# A nanobody against a RelE/ParE family toxin

The target is a type II toxin-antitoxin system RelE/ParE family toxin from a Microbacteriaceae bacterium.

Target sequence: MLDSPEWTLEWSLKADRQIRKLDKSVVQRVLRKLEWLKQNPNPRELLTELKDNWAGCYRLRIQEYRVILEILEGTHTLLVLEVGHRKDIYSDQ

Starting nanobody, numbered sequentially along the chain: EVQLVESGGGLVQAGGSLRLSCAASGRTDSISLMGWFRQAPGKERTFVARINMYRGSTYYADSVKGRFTISRDNAKNTVYLQMNSLKPEDTAIYYCAAPGTDSSGSSRTYWGQGTQVTVSS

In silico complex, binder last:
């Protein structure tokens, strides 16, 4: 049987800076959720598609925290663009 | 703070081409995406195209796919919108926009002043 390769997780420089500012317990929850996400063959099913300023990007919810991602099909990559508290990530929804 | 300045708008006949530019200045390290929106008279502002400033990946509204191309020059912190095969329905004010965060980490959108594009039949 063919195993589906897990998605590659990549962090933008901005997202890397953002996650370094979060409490350790929040970081661990975010990383566990991202690990779960990258193991799914179709991660879009677990994500919310964004509109307008974030068109073509997706959101992952972790309690009061949000991860903004782009799905790069050609390289099988989940690119984390931003991570933070929902009030800090987007407030005009 | 980030400032966005558009240029390149004008009057063009249907079937023609224009190239818009948007130069970003200020705290540009807060910008993950840059893109274009447009607003026709009496209508809401609608999405046109955007580019990921980190990886260069693009995303287009269905109405412009195959006719418009967004690109970037990171050395100049500038994005371009090449508009080909223009139609009268493309007539609008075109705005450069960038979602980002301020110094407190709160979400906000930065907008340019807009540049008029008029496509005559």

All structures and binding effects here are model predictions, and experiments might show something different.

## 1. Y54G

The change Y54G, in the binder's CDR2, gives a much lower predicted affinity. In the parent sequence, the tyrosine rests against the target's S12 and L79. Glycine leaves no side chain to cover that surface and makes the loop more flexible, and either effect could explain why the mutant has no reliable binding pose.

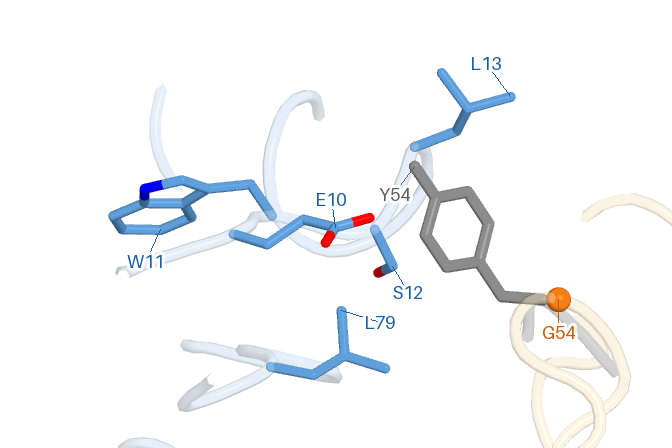
Y54G laid onto the parent's pose near target S12 and L79, with the old side chain gray, the new residue orange and target residues blue. Dashes in these pictures mark polar contacts in a single prediction; a bond that most other predictions lack is treated as absent in the text.

## 2. Y54A

With Y54A, computed binding goes down sharply, and the nanobody again cannot be placed with confidence. Alanine restrains the backbone more than glycine does, so flexibility alone is an unlikely explanation. A methyl group is probably too short to replace the tyrosine's contact with this part of the target.

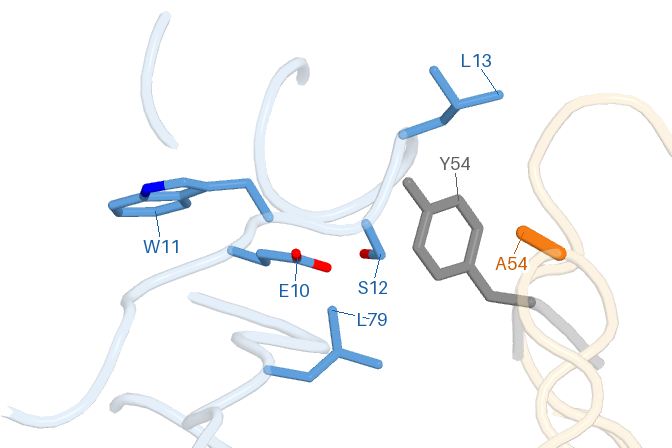
Y54A with target residues E10, W11, S12, L13 and L79.

## 3. S57K

S57K is predicted to destabilize the complex severely. The parent's serine, in CDR2, hydrogen-bonds to target E70, a strand residue also held by the binder's R50 and N52. Lysine might seem a natural partner for a glutamate, but no dependable pose emerges. Its long side chain may be unable to fit a site where a short hydroxyl already reaches the carboxylate.

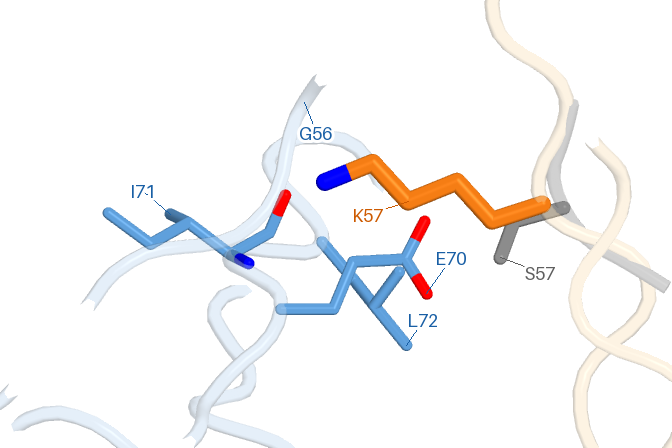
S57K laid onto the parent's pose, beside target G56, E70, I71 and L72.

## 4. S32K+S57H

The double mutant S32K+S57H is predicted to be strongly deleterious. Binder S32, in CDR1, only grazes target K14, L81 and E82, while S57 supplies its hydrogen bond to E70. Both small residues become much larger, and the new lysine could be repelled by target K14. The resulting pose is too uncertain to interpret, and neither change can be blamed separately.

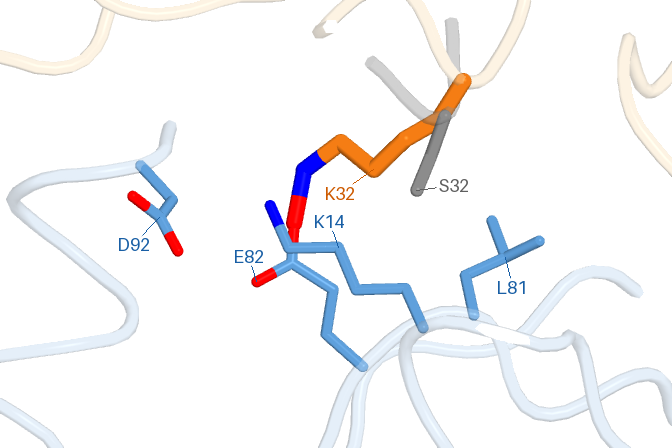
S32K with target residues K14, L81, E82 and D92.

## 5. R55I

Predicted affinity is far lower for R55I. This CDR2 arginine forms a salt bridge with target E10 and lies against target L79, pairing a charged tip with a partly nonpolar stem. Isoleucine offers only nonpolar surface. The mutant finds no convincing pose, which suggests that hydrophobic contact alone cannot stand in for the arginine.

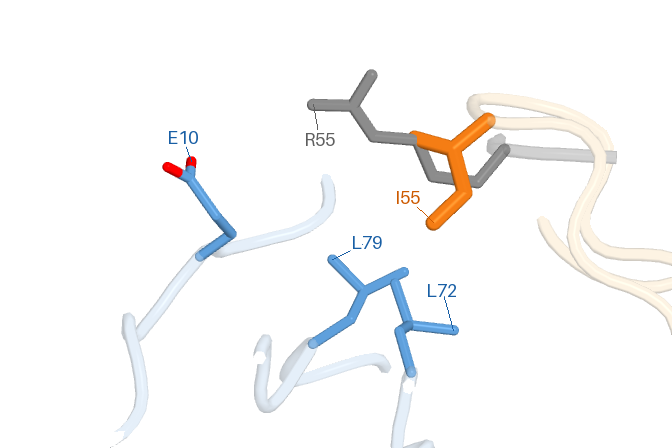
R55I with target residues E10, L72 and L79.

## 6. R55S

R55S also sends computed binding steeply down and leaves the pose unresolved. Serine is polar, but it has neither a charge for target E10 nor the length to lie along L79. Taken with the isoleucine result, this points to a need for reach and positive charge at binder position 55.

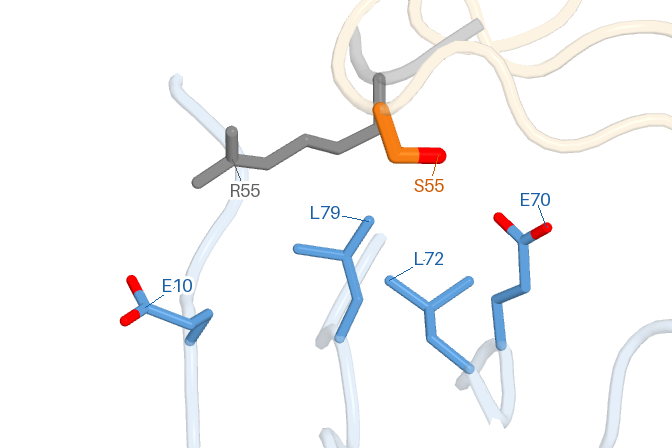
R55S with target residues E10, E70, L72 and L79.

## 7. S57F

A large drop in predicted affinity follows S57F. Phenylalanine cannot make the serine's hydrogen bond to target E70, and it brings a bulky nonpolar ring toward that carboxylate. No trustworthy pose is found. Since a charged and an aromatic replacement both fare badly, the small size of the serine probably matters along with its hydroxyl.

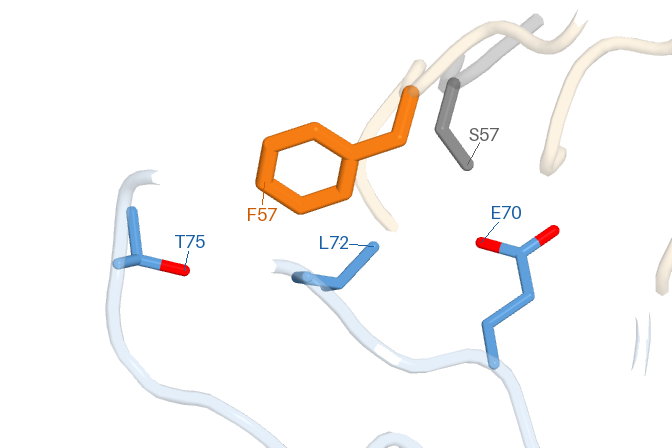
S57F with target residues E70, L72 and T75.

## 8. L33Y+S107N

Together, L33Y+S107N are predicted to destabilize the complex greatly. In CDR1, L33 sits against target W54. In CDR3, S107 shares a backbone hydrogen bond with target D88, hydrogen-bonds to the I89 backbone and touches Y90. Both replacements add bulk where the chains already meet, so crowding is plausible, but without a settled pose it cannot be traced to either site.

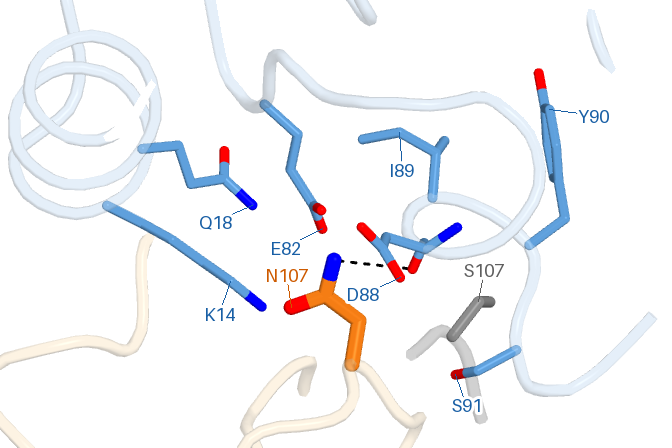
S107N with target residues including D88, I89, Y90 and S91.

## 9. Y54L+G100R

Computed binding goes far down for Y54L+G100R. Leucine replaces the ring that meets target S12 and L79, and arginine replaces a CDR3 glycine that just brushes target K14. The mutant's placement is uncertain. The arginine could cause crowding or charge repulsion near K14, so this pair says little about leucine alone.

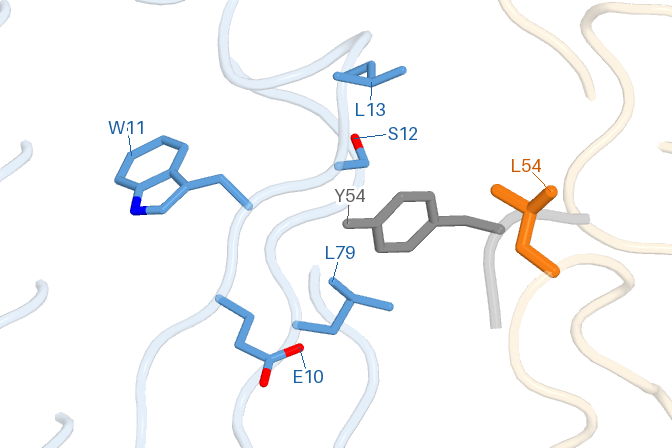
Y54L with target residues E10, W11, S12, L13 and L79.

## 10. S107G

S107G is predicted to be beneficial. The serine's hydrogen bonds to target D88 and I89 and its contact with Y90 give way to light contacts with K87, D88, I89, S91 and D92. These weaker-looking contacts do not explain the gain. One possibility is that glycine lets CDR3 adapt more easily to the target's C-terminal segment. This mutant becomes the parent sequence.

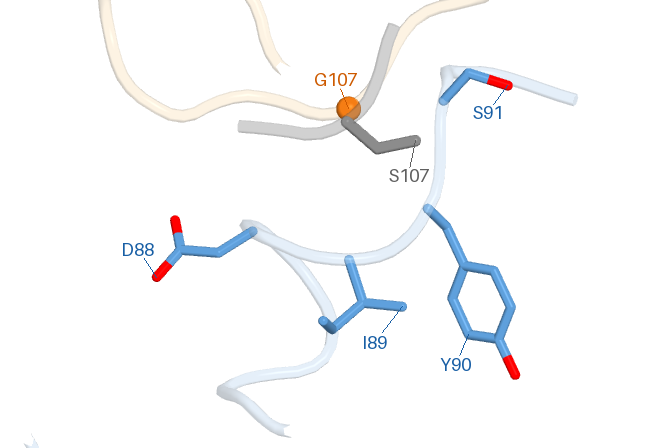
S107G with target residues D88, I89, Y90 and S91.

## 11. M34L

Predicted affinity is higher with M34L. Neither methionine nor leucine at this CDR1 position makes a lasting contact with the target, but the neighbors gain some: binder S32 now lies against target W54 and E82, and binder L33 reaches target C57. The effect is probably indirect, with leucine adjusting how the loop sits on the nanobody's core. M34L joins S107G in the parent sequence.

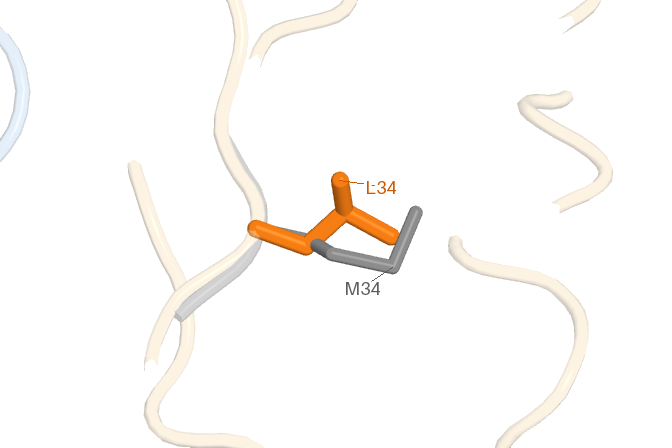
M34L, with no target residue close enough to be drawn.

## 12. S32H

S32H is predicted to be highly deleterious. In the current parent, the serine nestles against target W54 and E82 and hydrogen-bonds to E82. Histidine gives up these interactions and leans on target K14 instead, while binder L33 loses its contact with target C57. The ring seems too large for the serine's niche and may displace the adjoining part of CDR1. The parent keeps S32.

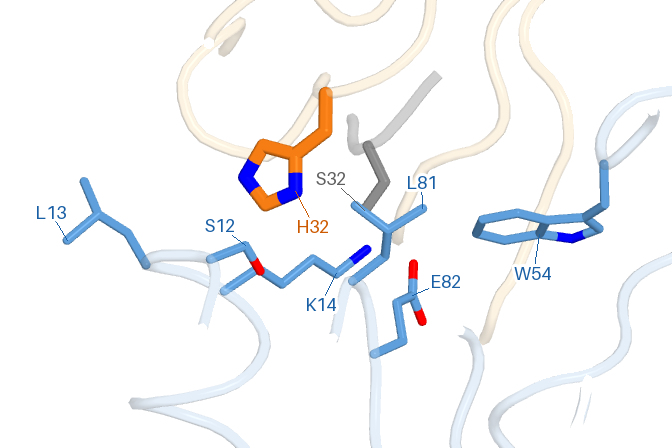
S32H with target residues including K14, W54, L81 and E82.

## 13. L33M+T109Y

For L33M+T109Y, predicted affinity is much lower. Binder L33 contacts target W54 and C57, and T109, in CDR3, both touches and hydrogen-bonds to target N53 and Y90. Methionine is a fairly conservative substitute, whereas tyrosine moves the hydroxyl far from where threonine holds it. That makes T109Y a plausible cause, though the changes are not separated and the mutant has no well-defined pose.

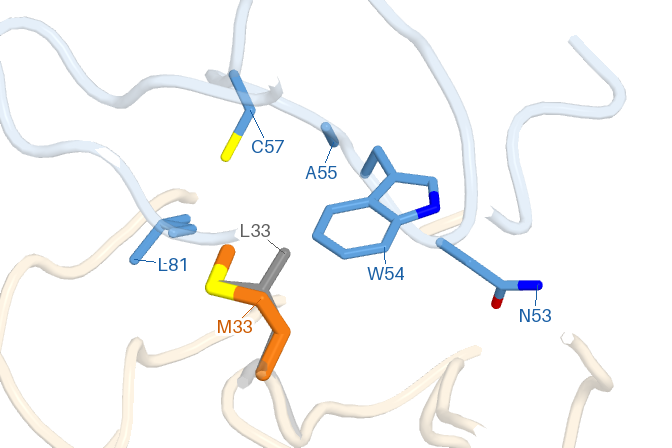
L33M laid onto the parent's pose, near target N53, W54, C57 and L81.

## 14. L33A+P99N

The pair L33A+P99N is predicted to destabilize the complex markedly, leaving no credible pose. Both binder positions meet target W54: L33 also contacts C57, and P99, in CDR3, also contacts N53. Alanine removes much of the nonpolar surface presented to the tryptophan, while asparagine replaces a rigid ring with a polar side chain. Lost cover for W54 may be responsible, but this mutant cannot apportion the effect.

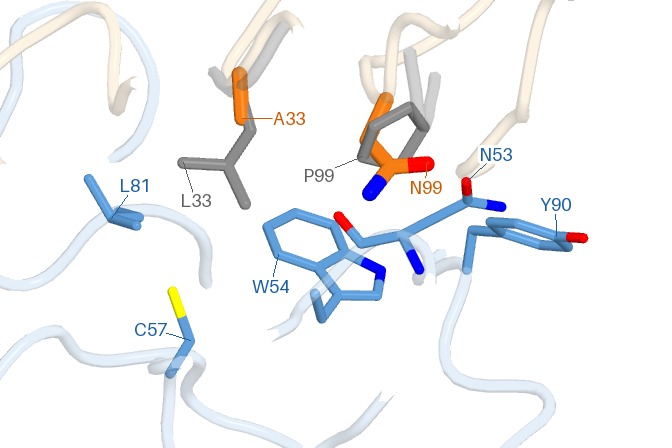
P99N and L33A laid onto the parent's pose, near target N53, W54 and C57.

## 15. Y54E+P99T

Computed binding goes up with Y54E+P99T. In the parent, binder Y54 hydrogen-bonds to the backbone of target W11 and rests on W11, S12 and L79. Glutamate instead lies against S12 and L13 and hydrogen-bonds to the L13 backbone. Unlike glycine or alanine, it has the length and polarity to make such an alternative attachment, so a ring is not essential here.

Threonine at binder position 99 keeps proline's contacts with target N53 and W54 and adds a hydrogen bond to the N53 backbone. Nearby, binder T101 gains hydrogen bonds to target K14 and Q18. Some nonpolar contact is lost, between binder S32, L33 and F37 and target E82, C57 and N53, respectively. The new polar interactions may outweigh those losses, although neither change can take the credit alone. Both enter the parent sequence.

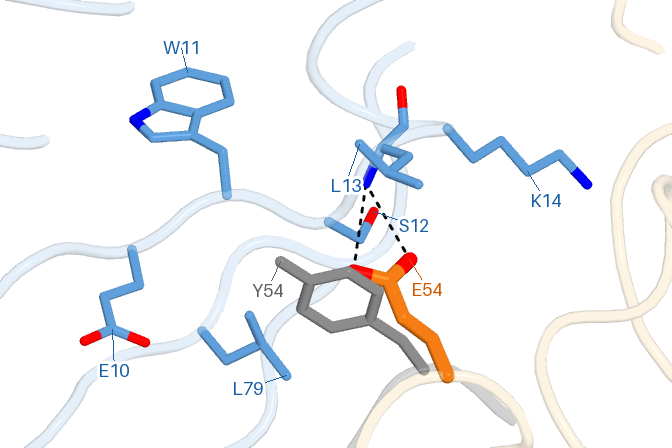
Y54E with target residues including W11, S12, L13 and L79.

## 16. L33F+Y59K

L33F+Y59K lowers predicted affinity substantially. Binder L33 contacts target W54, and Y59, in CDR2, covers the target loop at A55 and G56. Phenylalanine may overfill the leucine's space, and lysine lacks the flat face that suits those small target residues. Either could account for the absence of a reliable pose, and the parent retains both original residues.

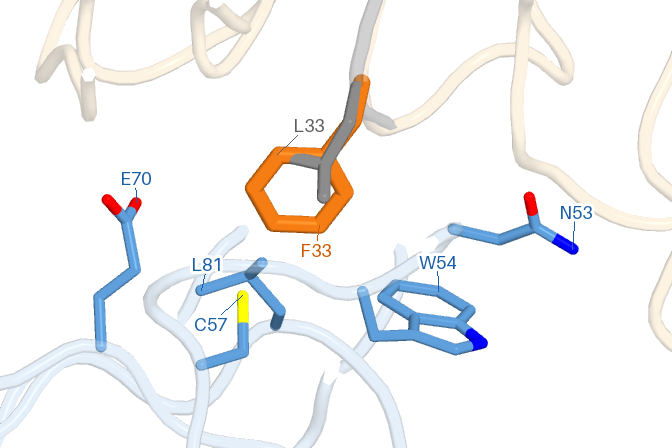
L33F laid onto the parent's pose, near target N53, W54, C57, E70 and L81.

## 17. S57R+T101I

With S57R+T101I, the complex is predicted to be far less stable. In the parent, binder S57 hydrogen-bonds to target E70, while T101 hydrogen-bonds to K14, Q18 and E82 and touches E82 and I89. The mutant docks differently, with R57 forming a salt bridge to target E49 and I101 lying against E10, L72 and L79. Removing both hydroxyls probably undermines the original arrangement, and the new contacts do not compensate. Neither change is kept.

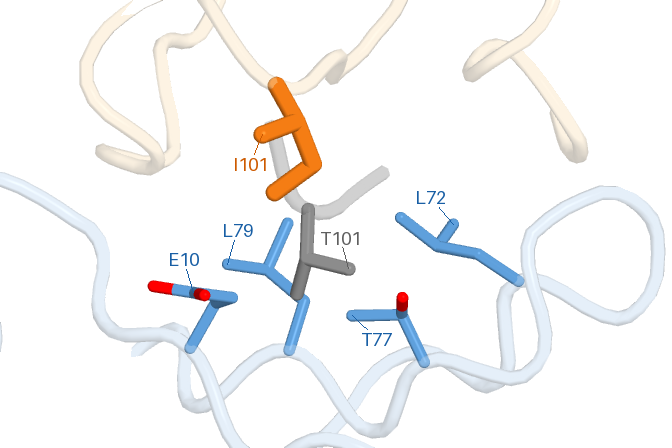
T101I near target E10, L72, T77 and L79, with the earlier binder laid onto the mutant's pose.

## 18. T99N

T99N is predicted to be about neutral. Like threonine, asparagine hydrogen-bonds to the backbone of target N53 and contacts N53 and W54. Elsewhere, binder D29 gains a backbone hydrogen bond to target R17 and binder F37 regains contact with N53, while T101 loses its hydrogen bond to Q18 and its backbone bonds to K14 and E82. These shifts appear to balance, and the parent keeps T99. The tolerance of asparagine hints that L33A drove the loss in mutant 14, although the surrounding sequence has since changed.

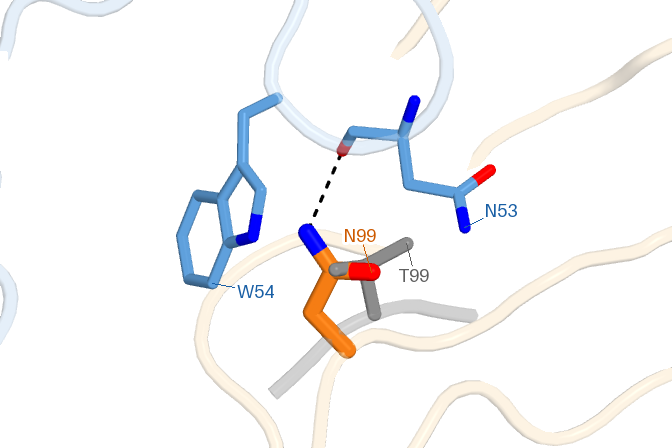
T99N with target residues N53 and W54.

## The resulting design

The best design overall is mutant 15, which carries M34L+Y54E+P99T+S107G. Its predicted affinity is far higher than that of the starting nanobody, and its interface is modelled with confidence.

Final sequence: EVQLVESGGGLVQAGGSLRLSCAASGRTDSISLLGWFRQAPGKERTFVARINMERGSTYYADSVKGRFTISRDNAKNTVYLQMNSLKPEDTAIYYCAATGTDSSGSGRTYWGQGTQVTVSS

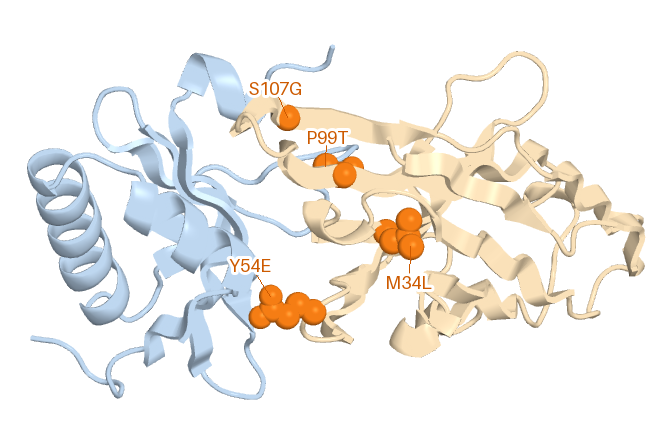
The whole final complex, with the target pale blue, the binder pale orange and the side chains that differ from the start as orange spheres.

## What the predictions favor

The predictions favor a CDR2 matched to the acidic residues on the target's strands. Binder R55 pairs with target E10 and covers L79, while R50, N52 and a small S57 converge on E70. Position 54 appears to need a side chain that reaches the target around S12 and can hydrogen-bond to the nearby backbone, as tyrosine and glutamate do.

The target loop from D52 to G56 is met by binder L33, F37, F47 and Y59, with a compact polar residue, threonine or asparagine, at 99 and the T109 hydroxyl on target N53. Leucine remains the best-supported choice at 33, though every alternative comes paired with another change. Leucine at 34 seems to help from behind the interface.

Small residues suit the remaining sites. Binder S32 hydrogen-bonds to target E82, and T101 links K14, Q18 and E82. In the final model, the backbone of G107 hydrogen-bonds to the backbones of target D88, S91 and D92.

The clearest things to avoid are bulk at binder positions 32 and 57, loss of the arginine at 55, and glycine or alanine at 54. Even a complementary charge is disfavored when it displaces the short serine beside target E70.